# Substitutions in a minibinder for a bacterial DndE family protein

Target, a bacterial DndE family protein: MNYLPNEIVLSVKTTHKFSYIKQKVGITPNIMARIAILKALELDLKPSNLETPESLNQKIPRDIAFGDYSDIFNFGIKEYIDNHSYTGDITELITNLIETGSYKIGNFKKYQDLETSL

Starting minibinder: MKLRKIFFRIAARAIVLGEAIELLKKKVKKDDKSYREFIERKKEVYEEIKKELKSELKYFKELREKE

Predicted starting complex, target first:
Amino acid sequence: MNYLPNEIVLSVKTTHKFSYIKQKVGITPNIMARIAILKALELDLKPSNLETPESLNQKIPRDIAFGDYSDIFNFGIKEYIDNHSYTGDITELITNLIETGSYKIGNFKKYQDLETSL
Amino acid sequence: MKLRKIFFRIAARAIVLGEAIELLKKKVKKDDKSYREFIERKKEVYEEIKKELKSELKYFKELREKE
């Protein structure tokens, strides 16, 4: 069963951060979104403890966002929903997971900074 | 569950490793044999981690269906 929405949405703050990382390092926002989601799932915070954005911006289609890893992300989102009895909008959930995980990534200027932060 | 946390951490590291390989391929001169061998070894590690993640994902799916 596919729990992944047709697109994911980044906040203005996260869009800016991932654009900065792309400019400095070359890693694209869809890859950074994957990393942020996985970091947030690792934390396993209650829905009420996830960071929520003030405003929304960039949209990334599902296939670009998840690439060849759709099964991993579908599993992770399903597990989160079941584990926390989440009943809200899944697109909103993923936005909040990305916002939360992006705090753990930081504003790095070179690839090595990302590797050591994981 | 600690095993799920480890799984997501390893998945994040695998995605980062895959991207590192792609970035290095763009920056490496074609004639640098030792660097090419280094990249190839990283690709081997990456492919092995991907196989392990697929196997672990199947395992976790089976555990959840039994509950």
């Amino acid at each position: 069963m596919n729990y992944l929405p047709n697109e994911i949405v980044l906040s203005v703050k996260t869009t800016h951060k991932f654009s900065y990382i792309k400019q400095k390092v070359g890693i694209t926002p869809n890859i950074m979104a994957r990393i942020a989601i996985l970091k947030a799932l690792e934390l396993d915070l209650k829905p009420s403890n996830l960071e929520t954005p003030e405003s929304l911006n960039q949209k990334i289609p599902r296939d670009i966002a998840f690439g060849d890893y759709s099964d991993i992300f579908n599993f992770g989102i399903k597990e989160y929903i079941d584990n926390h009895s989440y009943t809200g909008d899944i697109t909103e959930l993923i936005t909040n997971l990305i916002e939360t995980g992006s705090y753990k990534i930081g504003n790095f200027k070179k690839y090595q900074d990302l590797e050591t932060s994981l | 569950m600690k095993l799920r946390k480890i799984f997501f951490r390893i998945a994040a590291r695998a995605i980062v490793l895959g991207e590192a390989i792609e970035l290095l391929k763009k920056k490496v001169k074609k004639d640098d044999k030792s660097y090419r061998e280094f990249i190839e070894r990283k690709k081997e590690v990456y492919e092995e981690i991907k196989k392990e993640l697929k196997s672990e994902l199947k395992y976790f799916k089976e555990l959840r269906e039994k509950e």

All structures and changes in binding described here were predicted by computation, and none was checked by experiment.

## Round 1: Leu23→Phe

Leu23→Phe made the design far less likely to bind, by the model. On the binder's first helix, Leu23 had rested against Gly26 and Ile27 in a target loop. The variant could not be placed reliably on the target, perhaps because a rigid aromatic ring fit poorly so close to the loop's backbone.

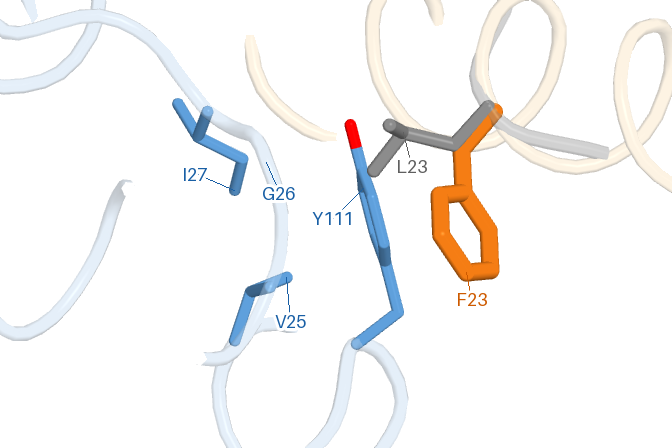
Leu23→Phe near Val25, Gly26, Ile27 and Tyr111, with the old side chain gray, the new one orange and target residues blue. Dashes in these pictures mark polar contacts in a single prediction; some don't hold up in repeat predictions, and the text doesn't count them.

## Round 2: Phe7→Leu + Arg13→Phe + Tyr46→Trp + Lys61→Asp

Phe7→Leu + Arg13→Phe + Tyr46→Trp + Lys61→Asp was inferior by the score. Phe7 had packed against the target's Ile72 and Phe75, while Lys61 only grazed Phe75. Arg13 had hydrogen-bonded to the backbone of target Leu118, and Tyr46 to target Tyr69. Phenylalanine's side chain cannot make arginine's bond, but without a dependable model of the complex, no single substitution could be blamed.

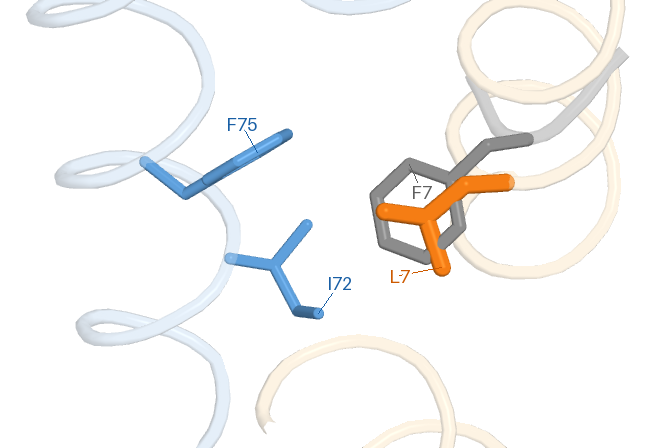
Phe7→Leu beside target residues Ile72 and Phe75.

## Round 3: Leu57→Asn

With Leu57→Asn, predicted binding became much less likely. From the binder's second helix, Leu57 had covered the target's Asp71, Ile72 and Phe75. The variant had no convincing bound position. Asparagine's amide needs hydrogen-bonding partners, so it was probably a poor match for this largely hydrophobic patch.

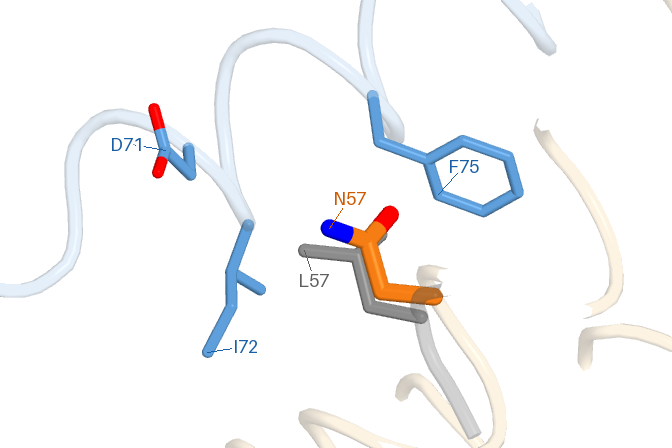
Leu57→Asn with the target's Asp71, Ile72 and Phe75.

## Round 4: Phe60→Arg

Phe60→Arg left the score about level, and the starting design remained the current lead. Arginine on the second helix kept the packing against target Phe75 and added a salt bridge to Glu79. Binder Arg4 also gained a salt bridge to target Asp44 and a hydrogen bond to the backbone of Leu41. However, binder Phe7 and Phe8 both lost touch with Phe75, which may have offset the polar gains.

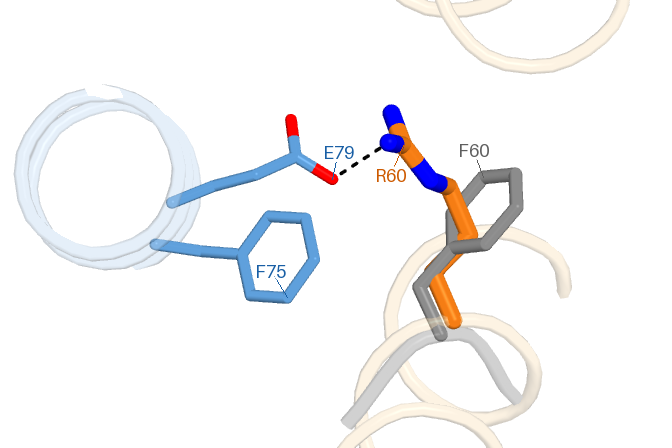
Phe60→Arg next to target Phe75 and Glu79.

## Round 5: Phe8→Leu + Ile15→Leu

The model rated Phe8→Leu + Ile15→Leu far less likely to bind. Both positions lay on the first helix, where Phe8 had spanned the target's Leu41, Glu42, Phe75 and Gly76, and Ile15 had met Arg34, Tyr69 and Phe73. The new arrangement was too uncertain to interpret. Both side chains stayed hydrophobic, so size or shape probably mattered at one site or both.

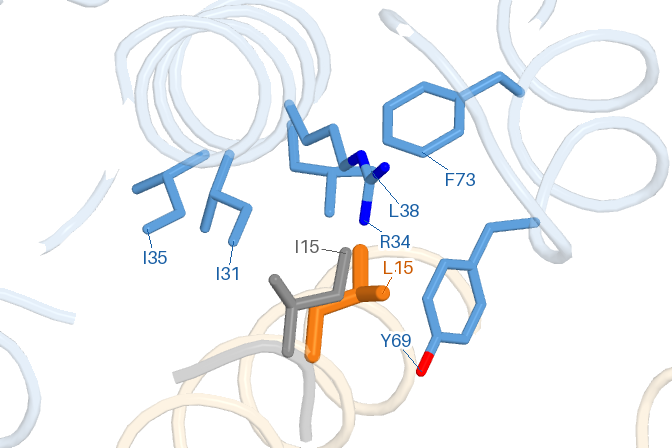
Ile15→Leu among target residues including Arg34, Tyr69 and Phe73.

## Round 6: Ala11→Lys + Leu23→Met

Ala11→Lys + Leu23→Met proved markedly inferior by the score, and no trustworthy complex emerged. Ala11 had pointed its methyl group at target Leu38, where a long, charged lysine could have been hard to accommodate. Methionine also replaced the leucine on the target's Gly26 and Ile27, and the two effects could not be separated.

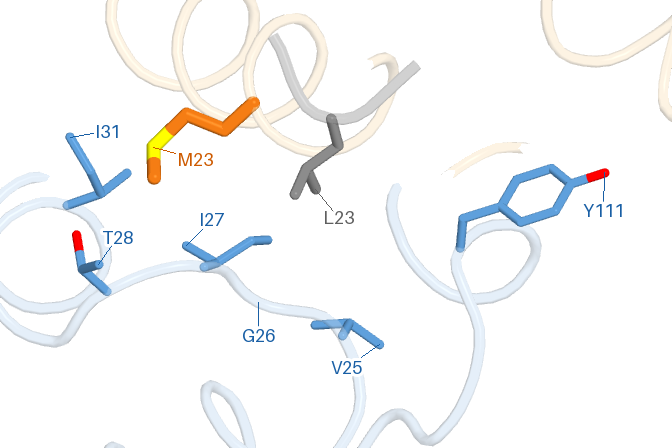
Leu23→Met near the target's Gly26, Ile27 and neighboring residues.

## Round 7: Phe8→Tyr + Tyr46→His

Phe8→Tyr + Tyr46→His was more likely to bind, by the model, and became the current lead. Tyr8 kept an aromatic ring against the target's Leu41, Glu42 and Gly76 but no longer reached Phe75. On the second helix, His46 only brushed target Tyr69, to which Tyr46 had been hydrogen-bonded.

Elsewhere, binder Ala12 gained packing with target Leu118, Ile15 with Ile35, and Lys61 with Phe75. Binder Phe7 lost its contact with Phe75, and Glu19 its contact with Ile27. A subtly different seating may have helped, but neither substitution could be credited alone.

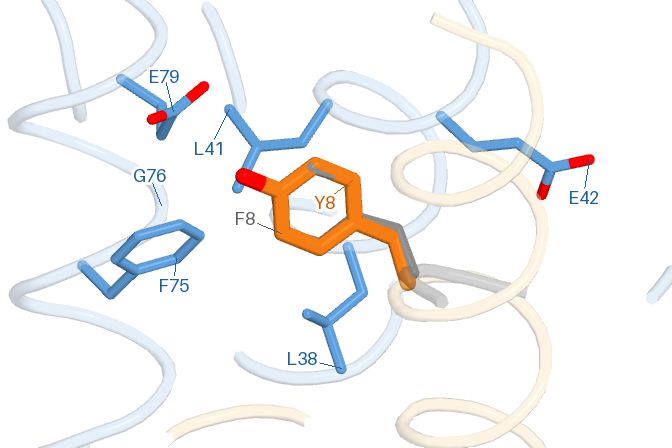
Phe8→Tyr among target Leu38, Leu41, Glu42, Phe75, Gly76 and Glu79.

## Round 8: Phe60→Trp

By the score, Phe60→Trp was inferior to the current lead. Tryptophan packed against target Phe75 as phenylalanine had, and binder Leu23 picked up a contact with target Gly26. These contacts did not explain the decline, though they showed that a larger ring found no additional partner.

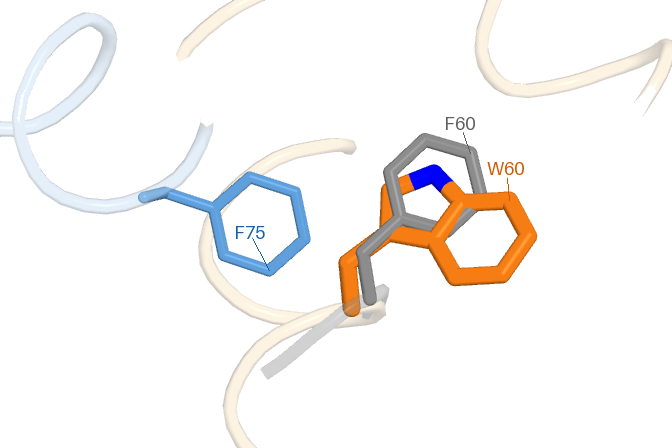
Phe60→Trp beside the target's Phe75.

## Round 9: Phe60→Leu

Phe60→Leu was superior by the score and was carried forward. Leucine preserved the contact with target Phe75, while binder Glu19 regained its packing on Ile27. With tryptophan worse and arginine roughly neutral, a plausible reading was that this site needed some hydrocarbon against Phe75 but did not need a ring. The more compact leucine may have let the helices settle more comfortably.

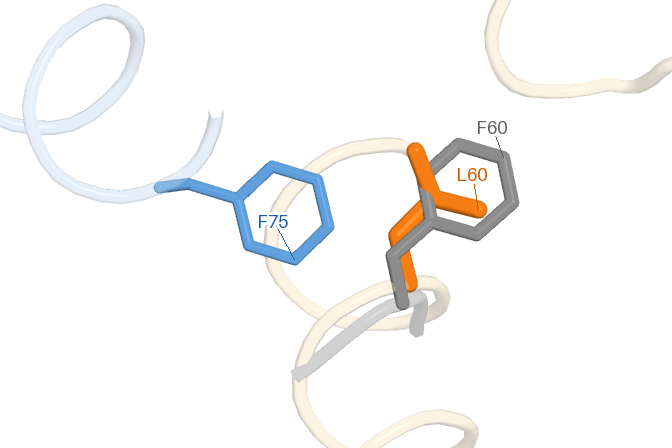
Phe60→Leu beside the target's Phe75.

## Round 10: Ala11→Ile + Leu17→Gln + Leu57→Tyr + Leu60→Ala

Ala11→Ile + Leu17→Gln + Leu57→Tyr + Leu60→Ala sharply lowered the modelled likelihood of binding, leaving the binder's placement unresolved. Leu17 had made only marginal contact with target Tyr111. The other substitutions altered firmer contacts, adding bulk against the target's Leu38 and its Ile72 patch while trimming the side chain facing Phe75. Crowding, lost packing or both could have been responsible.

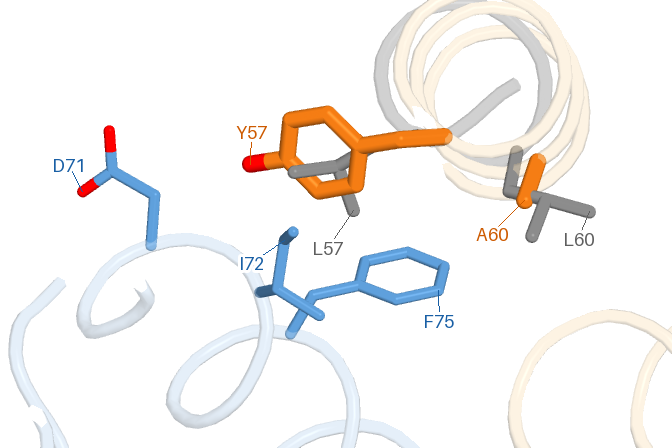
Leu57→Tyr + Leu60→Ala with target Asp71, Ile72 and Phe75.

## Round 11: Tyr8→Leu + Leu60→Gly

The pair Tyr8→Leu + Leu60→Gly was far inferior by the score and gave no credible bound structure. In the current lead, Tyr8 lay across the target's Leu38, Leu41, Glu42 and Gly76, and Leu60 met Phe75. Glycine removed the latter side chain and tends to destabilize helices. Leucine at position 8 had now appeared in two poor variants, though never on its own.

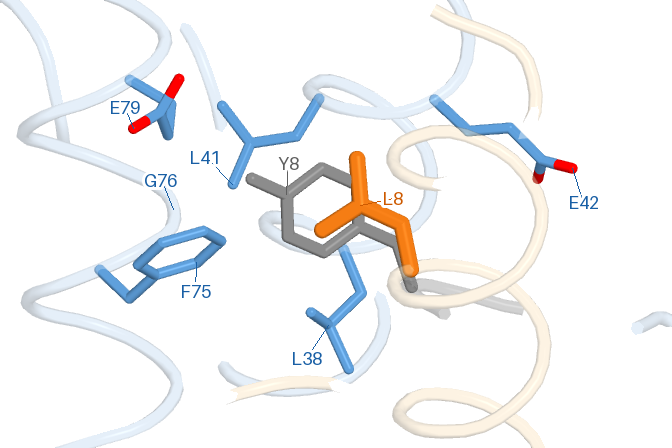
Tyr8→Leu near target residues including Leu38, Leu41, Glu42 and Gly76.

## Round 12: Ile15→Asn

Ile15→Asn was about as likely to bind as the current lead, by the model, and was not kept in this round. Asparagine gave up packing with the target's Ile35 and Phe73, still touched Arg34 and Tyr69, and formed a hydrogen bond to Arg34. Binder Ala14 also reached Tyr69, and Glu19 hydrogen-bonded to both the side chain and backbone of target Thr28. Here the amide had a polar partner, which may have compensated for the lost hydrophobic surface.

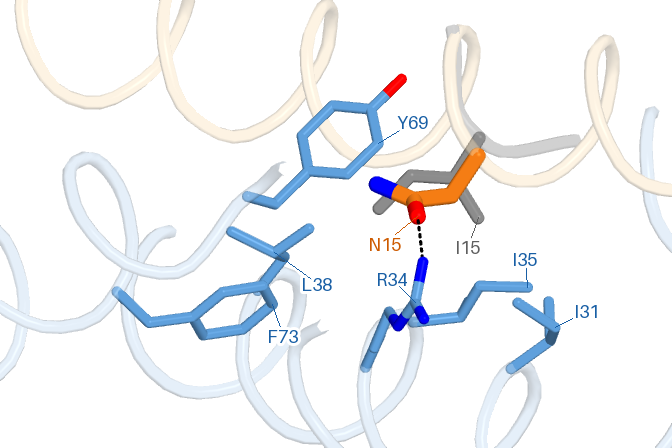
Ile15→Asn among target residues including Arg34, Ile35, Tyr69 and Phe73.

## Round 13: Val16→Met + Leu60→Gly

According to the model, Val16→Met + Leu60→Gly was much less likely to bind. On the first helix, methionine retained valine's packing with the target's Ile35, Tyr111, Leu114 and Leu118 and extended to Ile27, but the backbone hydrogen bond to Tyr111 disappeared. Gly60 scarcely met target Phe75. Glycine was suspect, having also featured in round 11, yet the lost bond could have contributed too.

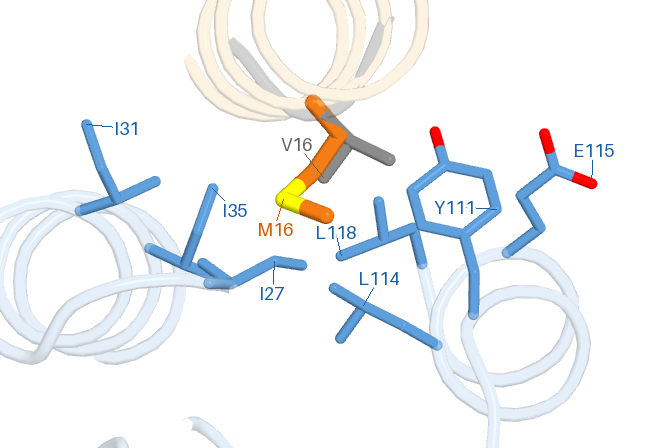
Val16→Met with target residues including Ile27, Ile35, Tyr111, Leu114 and Leu118.

## Round 14: Gly18→Glu

Gly18→Glu made little difference to the score and was not adopted. Gly18, on the first helix, had no consistent contact with the target, whereas glutamate packed against target Tyr69 and hydrogen-bonded to it. Meanwhile, binder Ile15 lost contact with target Ile35, so the gain and loss may have cancelled.

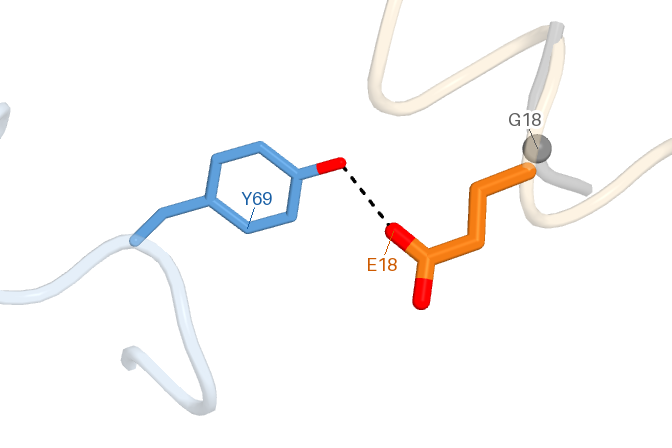
Gly18→Glu next to target Tyr69.

## Round 15: Leu17→Ile

Leu17→Ile came out inferior by the score. Leucine had merely skimmed target Tyr111, and isoleucine made similarly faint contact with Tyr111 and Glu115. The interface offered no clear explanation. Isoleucine branches close to the backbone and favors helices less than leucine does, so the cost may have arisen within the binder.

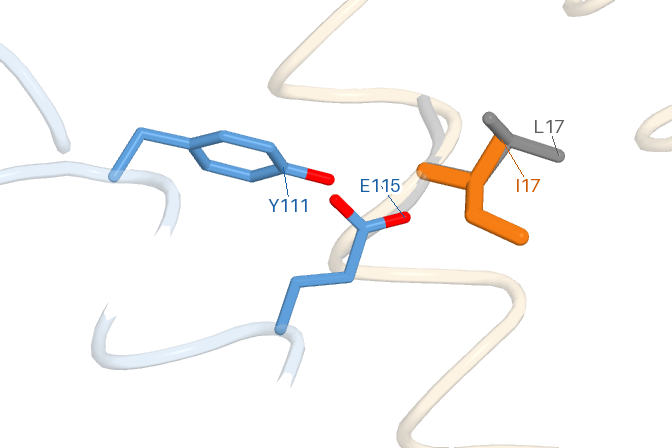
Leu17→Ile near the target's Tyr111 and Glu115.

## Round 16: Lys5→Gln + Ile15→Asn + Ala20→Gly + Leu23→Ile

Lys5→Gln + Ile15→Asn + Ala20→Gly + Leu23→Ile raised the predicted likelihood of binding, and all four entered the current lead. Gln5 kept lysine's packing on target Glu42 and added a hydrogen bond to its backbone. Asn15 again bonded to target Arg34, and as in round 12, binder Ala14 met Tyr69 and Glu19 bonded to Thr28.

Gly20 surrendered most of alanine's contact with target Tyr111. Ile23 packed against the target's Gly26 and Ile27, whereas Leu23 had by then been only grazing Val25 and Tyr111. Because Asn15 alone had been neutral, the gain probably required at least one of the other first-helix substitutions.

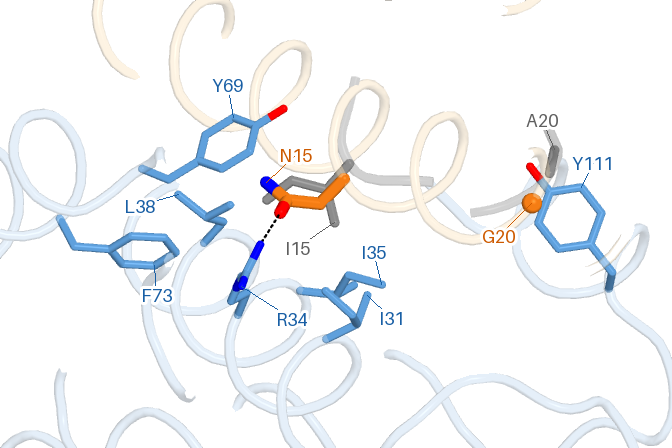
Ile15→Asn + Ala20→Gly with target residues including Arg34, Tyr69 and Tyr111.

## Round 17: Arg13→Lys

Arg13→Lys scored about the same as the current lead, which stayed in place. Lysine reproduced both the packing on Leu118, the target's terminal residue, and the hydrogen bond to its backbone. Binder Val16 also gained contact with target Glu115. Either long, positively charged hydrogen-bond donor appeared to serve here.

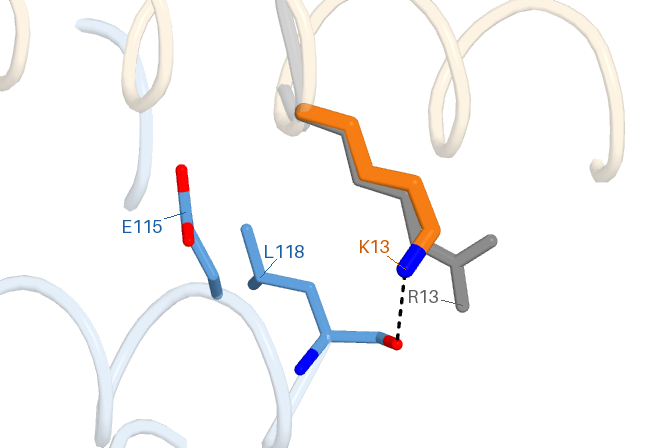
Arg13→Lys beside target Glu115 and Leu118.

## Round 18: Arg13→Leu + Lys50→Asp + Leu53→Glu + Arg64→Ala

Arg13→Leu + Lys50→Asp + Leu53→Glu + Arg64→Ala was far less likely to bind, by the model, and could not be positioned with confidence. Leucine lacked the donor that had bonded to target Leu118. On the second helix, acidic groups replaced side chains that had packed on the target's Tyr69 and Ile72.

Arg64, despite lying near the like charge of target Lys78, had formed salt bridges with Glu79 and Asp82 and a hydrogen bond with Asn83, none of which alanine's side chain could make. Together, the substitutions also made the binder more negative opposite an acidic surface, although their individual costs remained unknown.

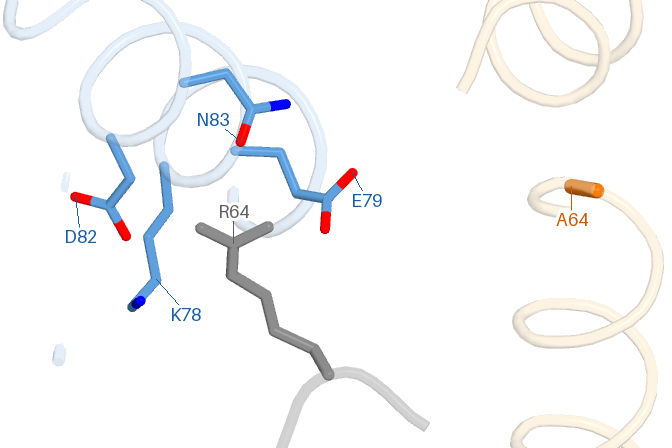
Arg64→Ala, with the variant overlaid on the earlier design's pose, near target Lys78, Glu79, Asp82 and Asn83.

## The best design and what the target favors

The best design came from round 16 and combined Lys5→Gln + Phe8→Tyr + Ile15→Asn + Ala20→Gly + Leu23→Ile + Tyr46→His + Phe60→Leu. It was far superior to the starting design by the score, with a confidently predicted interface.

Final minibinder: MKLRQIFYRIAARANVLGEGIEILKKKVKKDDKSYREFIERKKEVHEEIKKELKSELKYLKELREKE

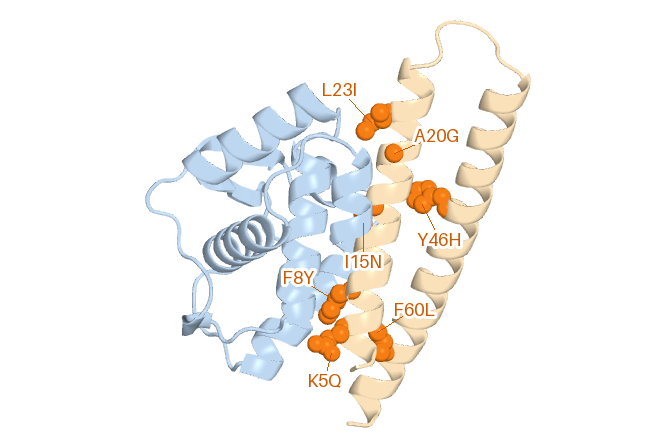
The final complex, with the target pale blue, the binder pale orange and side chains that differ from the start as orange spheres.

Along the binder's first helix, the predictions favored an aromatic residue at position 8 over the target's Leu38, Leu41 and Glu42, a small alanine at 11 against Leu38, and valine at 16 among Ile35, Tyr111, Leu114 and Leu118. Evidence for all three came from combined substitutions. Isoleucine at 23 suited the target's Gly26 and Ile27 in the best design. On the second helix, the predictions favored leucines at 57 and 60, which joined Phe7 and Leu53 in covering the target's Ile72 and Phe75.

Polar side chains fit where they had partners. Binder Gln5 and Arg9 engaged target Glu42, Asn15 met Arg34, Glu19 met Thr28, and His46 hydrogen-bonded to Tyr69 in the final model. Arginine or lysine served at position 13, while binder Arg4 and Arg64 paired with target Glu79, and Arg64 also with Asp82.

The predictions argued most directly against phenylalanine at binder position 23, asparagine at 57, tryptophan at 60 and isoleucine at 17. Less certainly, they disfavored leucine at 8, larger residues at 11, glycine or alanine at 60, and replacing the second helix's contact residues with acidic ones. Overall, they favored closely fitted hydrophobic side chains, supported by well-placed hydrogen bonds and salt bridges, over added bulk.